# A nanobody against an Aquificales nucleotidyltransferase domain protein

Target sequence: MRLYDFEKKALKRIFEDFDGEIYIFGSRLKNDKKGGDIDIILKPKKKLFLKDILKIQAKYFLLTDTNIDIIQYDENNPFIKEVMKNAKKLDLSSL

Starting nanobody: QVQLVESGGGLVQPGGSLRLSCAASGFTLSSYDLYWVRQAPGKGPEWLSHMEAGGSYTKYTDSVKGRFTISRDNAKNTLYLQMNSLKPDDTAVYYCVAFDDFYKGEAYWGQGTQVTVSS

In silico complex, binder last:
Amino acid sequence: MRLYDFEKKALKRIFEDFDGEIYIFGSRLKNDKKGGDIDIILKPKKKLFLKDILKIQAKYFLLTDTNIDIIQYDENNPFIKEVMKNAKKLDLSSL
Amino acid sequence: QVQLVESGGGLVQPGGSLRLSCAASGFTLSSYDLYWVRQAPGKGPEWLSHMEAGGSYTKYTDSVKGRFTISRDNAKNTLYLQMNSLKPDDTAVYYCVAFDDFYKGEAYWGQGTQVTVSS
Repeated sequence: MRLYDFEKKALKRIFEDFDGEIYIFGSRLKNDKKGGDIDIILKPKKKLFLKDILKIQAKYFLLTDTNIDIIQYDENNPFIKEVMKNAKKLDLSSL
Repeated sequence: QVQLVESGGGLVQPGGSLRLSCAASGFTLSSYDLYWVRQAPGKGPEWLSHMEAGGSYTKYTDSVKGRFTISRDNAKNTLYLQMNSLKPDDTAVYYCVAFDDFYKGEAYWGQGTQVTVSS
């Protein structure tokens, strides 16, 4: 999992009040050297509305000048089911 | 009756310029953190630029830095995005967003304005 220190600090800050599971997927899990946005799947205890996801993304942009991609877990979405096979759970306390 | 209305989009050739406008009613733009965000077909939202409440600081994502300029006219209660050196990859629906971190308040945005860059 490839994360710079400033990205780790930003992830801790934007999710400090989040209740649920956080997963990373996509290019940040691969060994290739291409850059890319951090790709996140959220599995919240209470379903989030679009405005809640946008506030998280806005805070990440405020802290880092870069974007974060966030999707909410949906067990009925085939893309999410496929991605979850290789997604890694993010433990904010170990960052 | 809070409202944000984006305008100024259209079809433009690569290398061209457009100025987007975002007119606010029902609240004072200068009291909010203001953003431009775009969404291209089949992609998630991309946050492009931020103007801090009060207007003292602005910032840009790398893909638009040097080409796009965020500005505000307080007398008209309107936010702008000047877009220069446009590329096909800039094709998207563009939204302005007003967000107040201090109050955990609402994010306000409009229906967006389409920008299409094609040769």

Our target is a polymerase beta nucleotidyltransferase domain-containing protein from Aquificales. The site is a helix where Leu54, Ala58, Phe61 and Leu62 form a nonpolar face beside Lys51, Lys55 and Lys59, followed by a loop carrying Asp65 and Asn67.

We number the nanobody sequentially, rather than by an antibody convention. Its framework Trp47 lies along the target helix and makes a backbone hydrogen bond to target Asn67, while its Trp109 rests on target Leu54.

Every structure and binding outcome here is a computer prediction, with nothing measured. All mutations are in the binder, and each variant is built from and compared with the best design so far, the reference.

## Around the target's Phe61 and Leu62

We begin with Tyr35Phe + Asp101Leu. Tyr35, in CDR1, sits against target Phe61, and Asp101, in CDR3, grazes target Leu62. The modelled interaction is essentially unchanged, so the reference stays. Phe35 keeps the contact, and binder Leu101 and His50 settle against Leu62. The tyrosine hydroxyl seems dispensable.

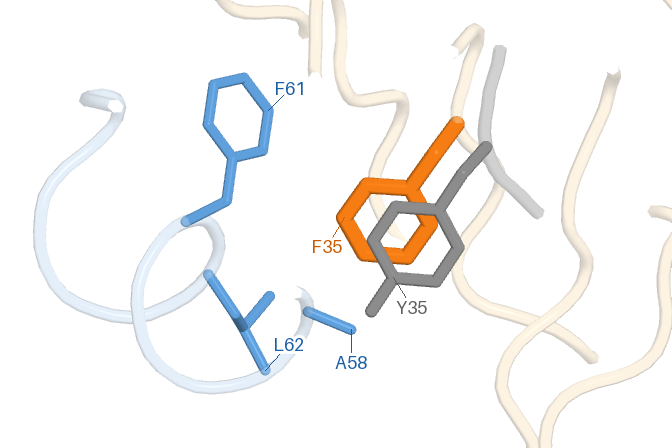
Tyr35Phe, with the old side chain gray, the new one orange, and target Ala58, Phe61 and Leu62 blue. These views use one predicted model apiece and draw its polar contacts as dashes; the text follows the consensus of the predictions, so the two can differ.

Tyr35Thr + Lys59Tyr changes that same ring and a CDR2 lysine, which forms a salt bridge with target Asp65 and a hydrogen bond to the target's Leu62 backbone. The modelled interaction gets much weaker. No reliable pose emerges, so we can only suspect the loss of ring and charge.

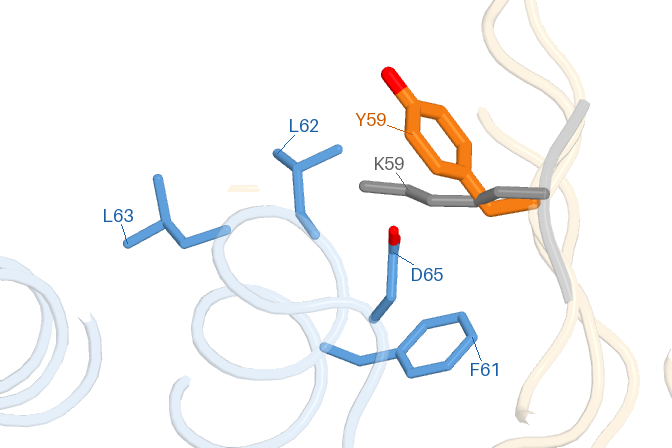
Lys59Tyr, overlaid on the earlier pose, with target Phe61, Leu62, Leu63 and Asp65.

In Tyr35His + Glu106Tyr, we replace the ring on target Phe61 and a glutamate paired with target Lys51. The result is a weaker modelled interaction. The binder's placement is uncertain, though histidine may be too polar for this patch.

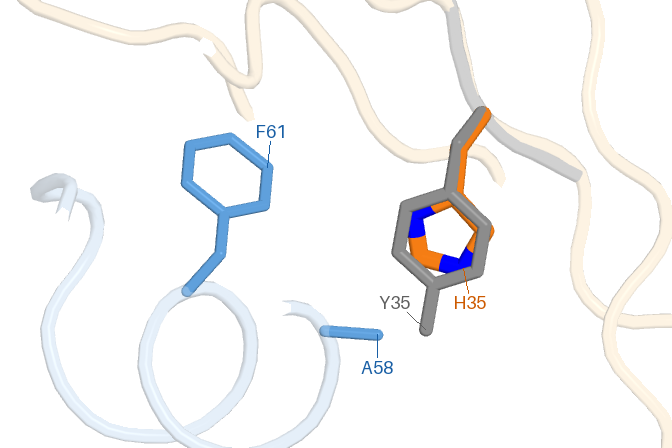
Tyr35His, overlaid on the earlier pose, with target Ala58 and Phe61.

Tyr35Ser + Asp101Tyr revisits the residues that meet target Phe61 and skim target Leu62. The modelled interaction weakens sharply, leaving no dependable pose. A small, polar serine probably covers Phe61 poorly, but either mutation could be responsible.

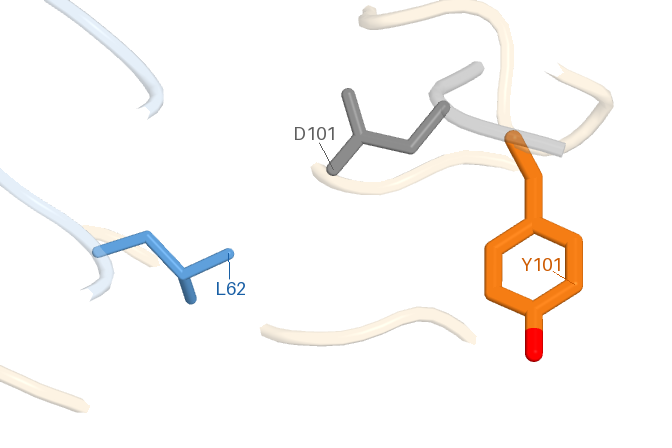
Asp101Tyr, overlaid on the earlier pose, with target Leu62.

## Along the helix toward Leu54 and Lys55

Phe102Leu + Ala107Leu alters two CDR3 residues with no steady hold on the target. The modelled interaction gets stronger, and this becomes the reference. Leu107 lies against target Leu54 and Lys55, binder Thr61 meets target Phe61, and Leu102 still lacks a regular partner. Added nonpolar contact at 107 is a plausible reason, although the mutations are not separated.

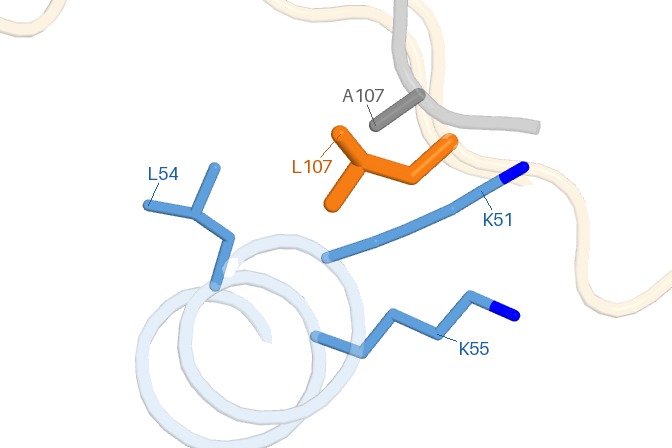
Ala107Leu with target Lys51, Leu54 and Lys55.

Now take Tyr35Val + Lys59Asp. The tyrosine currently covers target Ala58 and Phe61, and the lysine holds target Asp65 and the Leu62 backbone. We get a far weaker modelled interaction. There is no trustworthy pose, but aspartate would likely repel Asp65, and valine offers less surface than tyrosine.

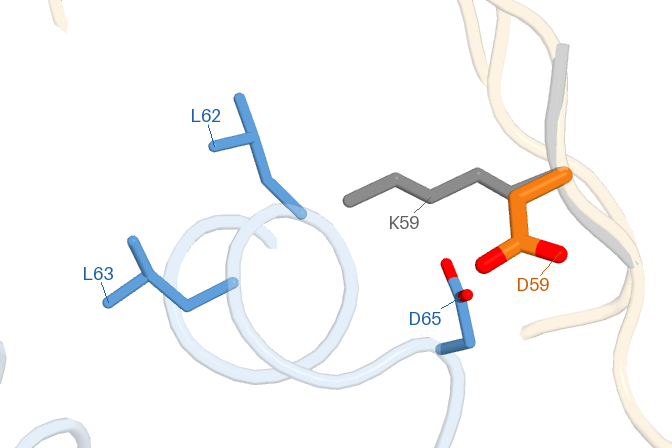
Lys59Asp, overlaid on the earlier pose, with target Leu62, Leu63 and Asp65.

Glu106Trp + Leu107Glu replaces the partner of target Lys51 and the leucine on target Leu54 and Lys55. The modelled interaction weakens. Trp106 finds no lasting contact, while Glu107 forms salt bridges with both lysines. Binder Pro45 gains contact with Leu54, and binder Trp47 stops resting on target Asn67. Exposed charge pairs, which compete with water, may not repay the lost packing.

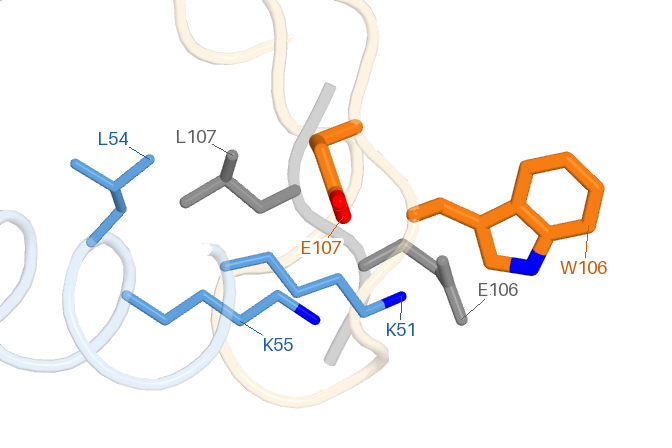
Glu106Trp + Leu107Glu with target Lys51, Leu54 and Lys55.

Tyr35Leu + Phe99Ile exchanges two rings, the first on target Ala58 and Phe61, the second on target Lys55 and Ala58. The modelled interaction strengthens, and both mutations carry forward. Leu35 meets target Phe61 and Leu62, while Ile99 only brushes Ala58 and Leu62. Binder Pro45 reaches target Leu54, and the binder's Glu106 salt bridge disappears. Apparently a sizeable nonpolar side chain can serve at 35 without being aromatic.

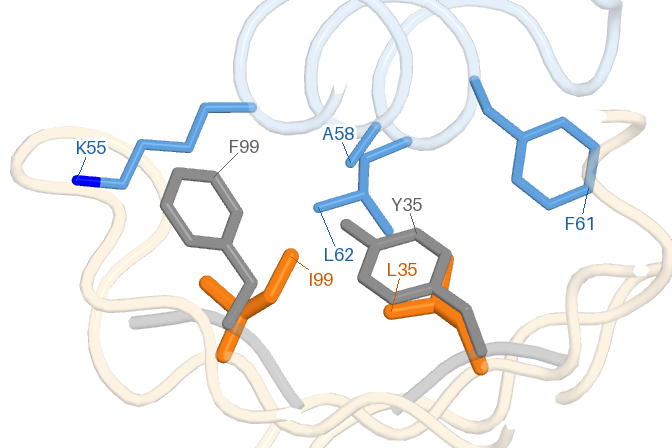
Tyr35Leu + Phe99Ile with target Lys55, Ala58, Phe61 and Leu62.

Ile99Ser + Leu107Lys changes that lightly engaged isoleucine and the leucine on target Leu54 and Lys55, which here also makes a backbone hydrogen bond to target Lys51. The modelled interaction becomes much weaker, with no settled pose. Repulsion from the target's lysines is one likely contributor.

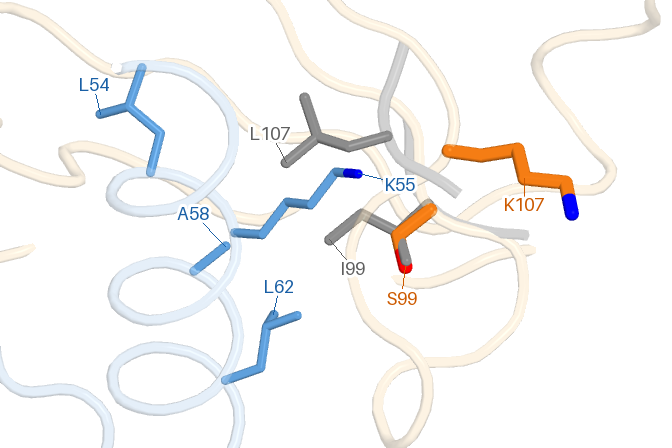
Ile99Ser + Leu107Lys with target Leu54, Lys55, Ala58 and Leu62.

## CDR2 and CDR3 beside the helix

Tyr57Ala trims a CDR2 residue that has no consistent target contact. Out comes a stronger modelled interaction, and a new reference. Ala57 is equally detached; binder Glu106 regains target Lys51, and binder His50 loses target Phe61. These contacts do not clearly explain the gain.

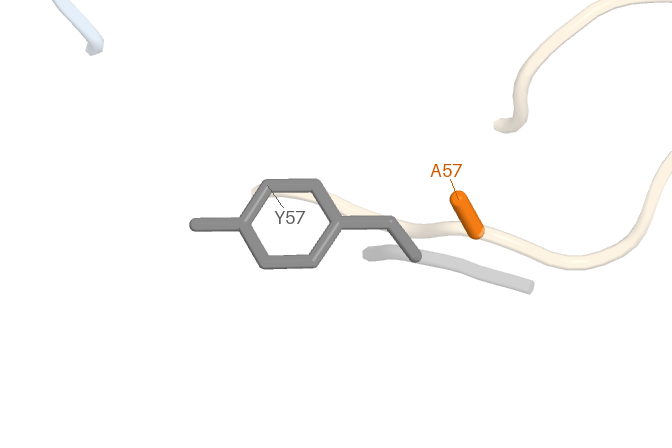
Tyr57Ala, with no target residue near enough to draw.

Consider His50Tyr + Leu102Tyr. Both original residues now touch target Leu62, and Leu102 also reaches the target's Lys59. This pair weakens the modelled interaction. Both tyrosines meet Leu62, but position 102 loses the lysine and binder Leu35 loses Leu62. The larger rings may crowd this patch.

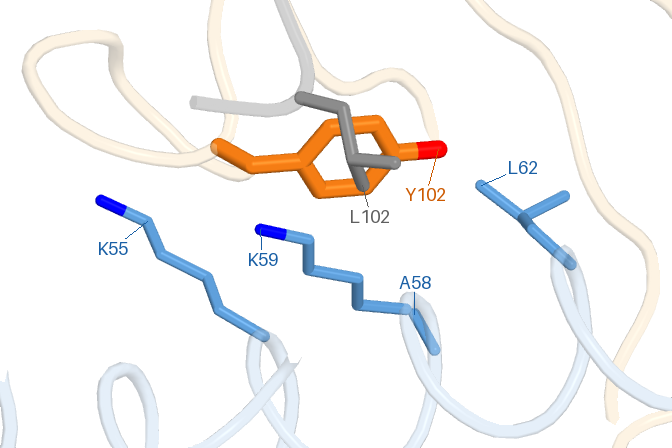
Leu102Tyr with target Lys55, Ala58, Lys59 and Leu62.

Leu107Pro changes only the residue lying on target Leu54 and Lys55. The modelled interaction gets weaker. Proline scarcely reaches Lys55, and binder Trp47 and Trp109 lose their packing against target Asn67 and Leu50, respectively. This supports a role for leucine's reach, though proline may also distort the backbone.

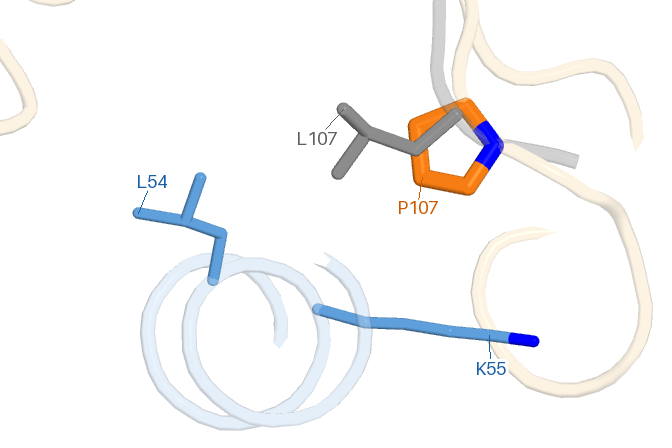
Leu107Pro with target Leu54 and Lys55.

Leu35Tyr + Tyr103Arg restores tyrosine where leucine meets target Phe61 and Leu62, and replaces a hydrogen-bond partner of target Arg13. The modelled interaction grows stronger, making this the reference. Tyr35 spans target Ala58, Phe61 and Leu62, while Arg103 has no stable contact. Broader coverage may outweigh the losses, which include the binder's Glu106 salt bridge and some packing by its Pro45 and Lys59.

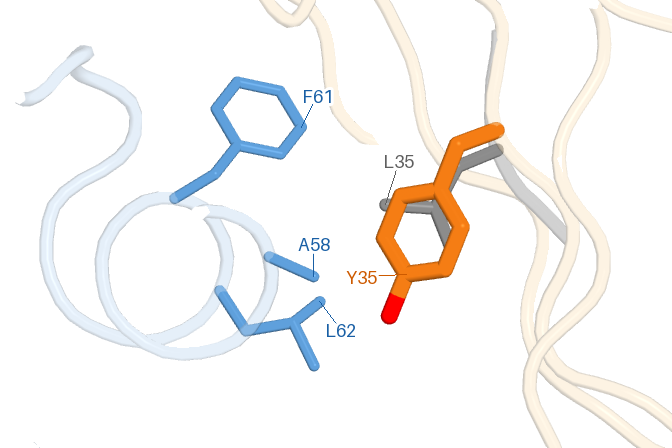
Leu35Tyr with target Ala58, Phe61 and Leu62.

## The polar rim and its neighbours

In Lys59Val + Asp101Tyr, we change the lysine holding target Asp65 and the Leu62 backbone, plus an aspartate with no steady partner. The modelled interaction comes out weaker. Val59 touches target Phe61 and Asp65, binder Thr61 meets Phe61, and Tyr101 hydrogen-bonds to the backbone of target Lys59. These additions seem not to replace the binder lysine's polar bonds.

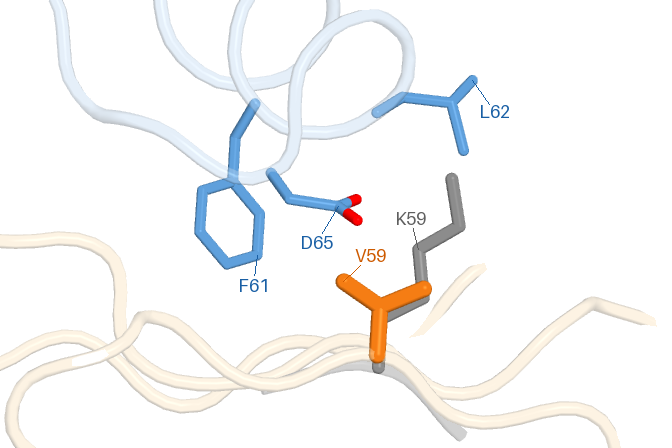
Lys59Val with target Phe61, Leu62 and Asp65.

Tyr35Asp + Gly105Leu alters the ring across target Ala58, Phe61 and Leu62, and a glycine making a backbone hydrogen bond to target Lys55. The modelled interaction is greatly weakened, and the binder cannot be placed reliably. Burying a charge is probably costly, and the loop may need glycine's flexibility.

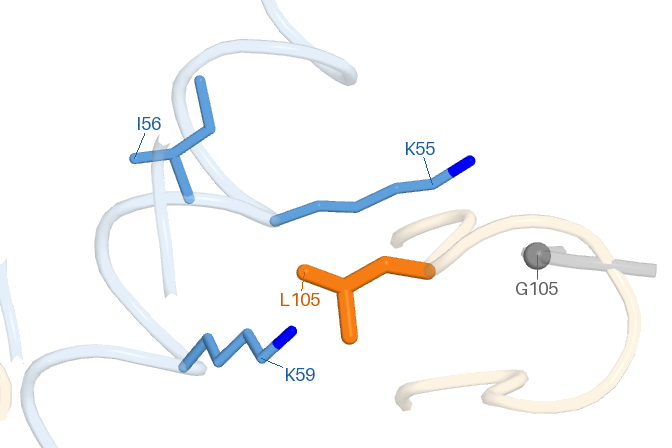
Gly105Leu, overlaid on the earlier pose, with target Lys55, Ile56 and Lys59.

With His50Asn + Glu106Tyr, we replace a histidine against target Phe61 and Leu62 and a currently unpaired glutamate. A much weaker modelled interaction follows. Asn50 keeps only Phe61, Tyr106 stays unengaged, and binder Lys59 loses its hydrogen bond to the Leu62 backbone. Histidine may help organize this corner, though its effect is not isolated.

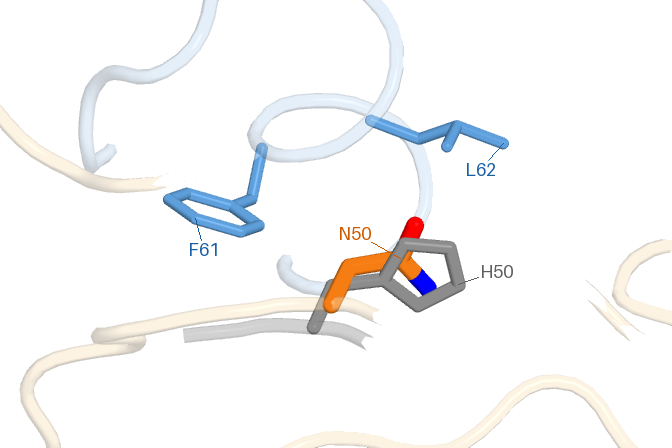
His50Asn with target Phe61 and Leu62.

Asp100Glu + Arg103Asp changes two CDR3 residues without persistent target contacts. The modelled interaction gets stronger, and we keep both mutations. Glu100 remains unengaged, Asp103 grazes target Lys55 and Lys59, and binder Thr61 gains a hydrogen bond to the target's Asp65 backbone. Swapping positive for negative charge plausibly suits this lysine-rich edge.

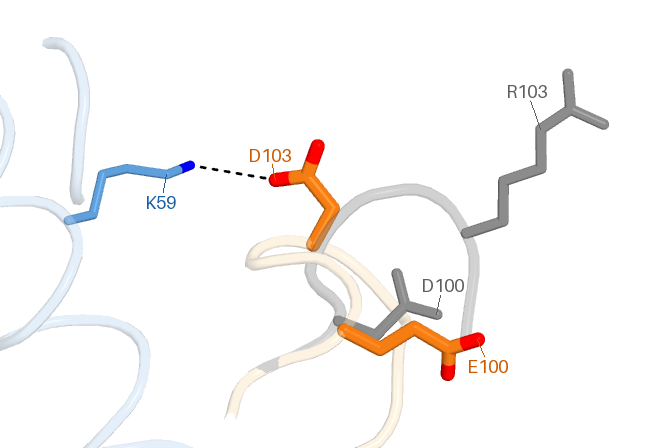
Asp100Glu + Arg103Asp near target Lys59, with the old binder overlaid on the new pose.

## What the interface asks for

That variant is the best overall, with a modelled interaction far stronger than the start's. It carries Tyr57Ala + Phe99Ile + Asp100Glu + Phe102Leu + Tyr103Asp + Ala107Leu.

Final nanobody: QVQLVESGGGLVQPGGSLRLSCAASGFTLSSYDLYWVRQAPGKGPEWLSHMEAGGSATKYTDSVKGRFTISRDNAKNTLYLQMNSLKPDDTAVYYCVAIEDLDKGELYWGQGTQVTVSS

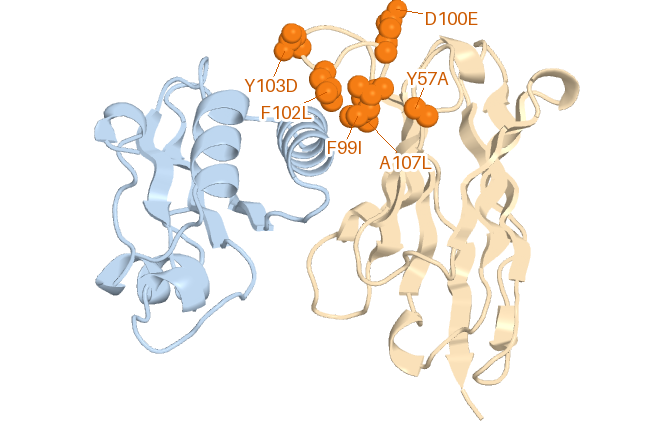
The final complex, with the target pale blue, the binder pale orange, and side chains that differ from the start as orange spheres.

The predictions favor broad nonpolar coverage of the target helix. Binder Tyr35 covers target Ala58, Phe61 and Leu62, flanked by the binder's Trp47 and His50. Binder Leu107 and Trp109 meet target Leu54, and binder Leu102 lies along target Lys55 and Lys59. Position 35 appears to accept tyrosine, phenylalanine or leucine, while 107 does best with leucine among the residues tried.

Around that core, they favor keeping binder Lys59 for target Asp65 and the Leu62 backbone, along with the hydrogen bonds from binder Thr61 and Gly105. Alanine is preferred to tyrosine at binder position 57, and an acidic residue may help at 103.

They argue against small or strongly polar residues at binder position 35, charge or proline at 107, and replacing the binder's His50 or Lys59. Most of these lessons come from paired mutations, so the share belonging to each residue remains an inference.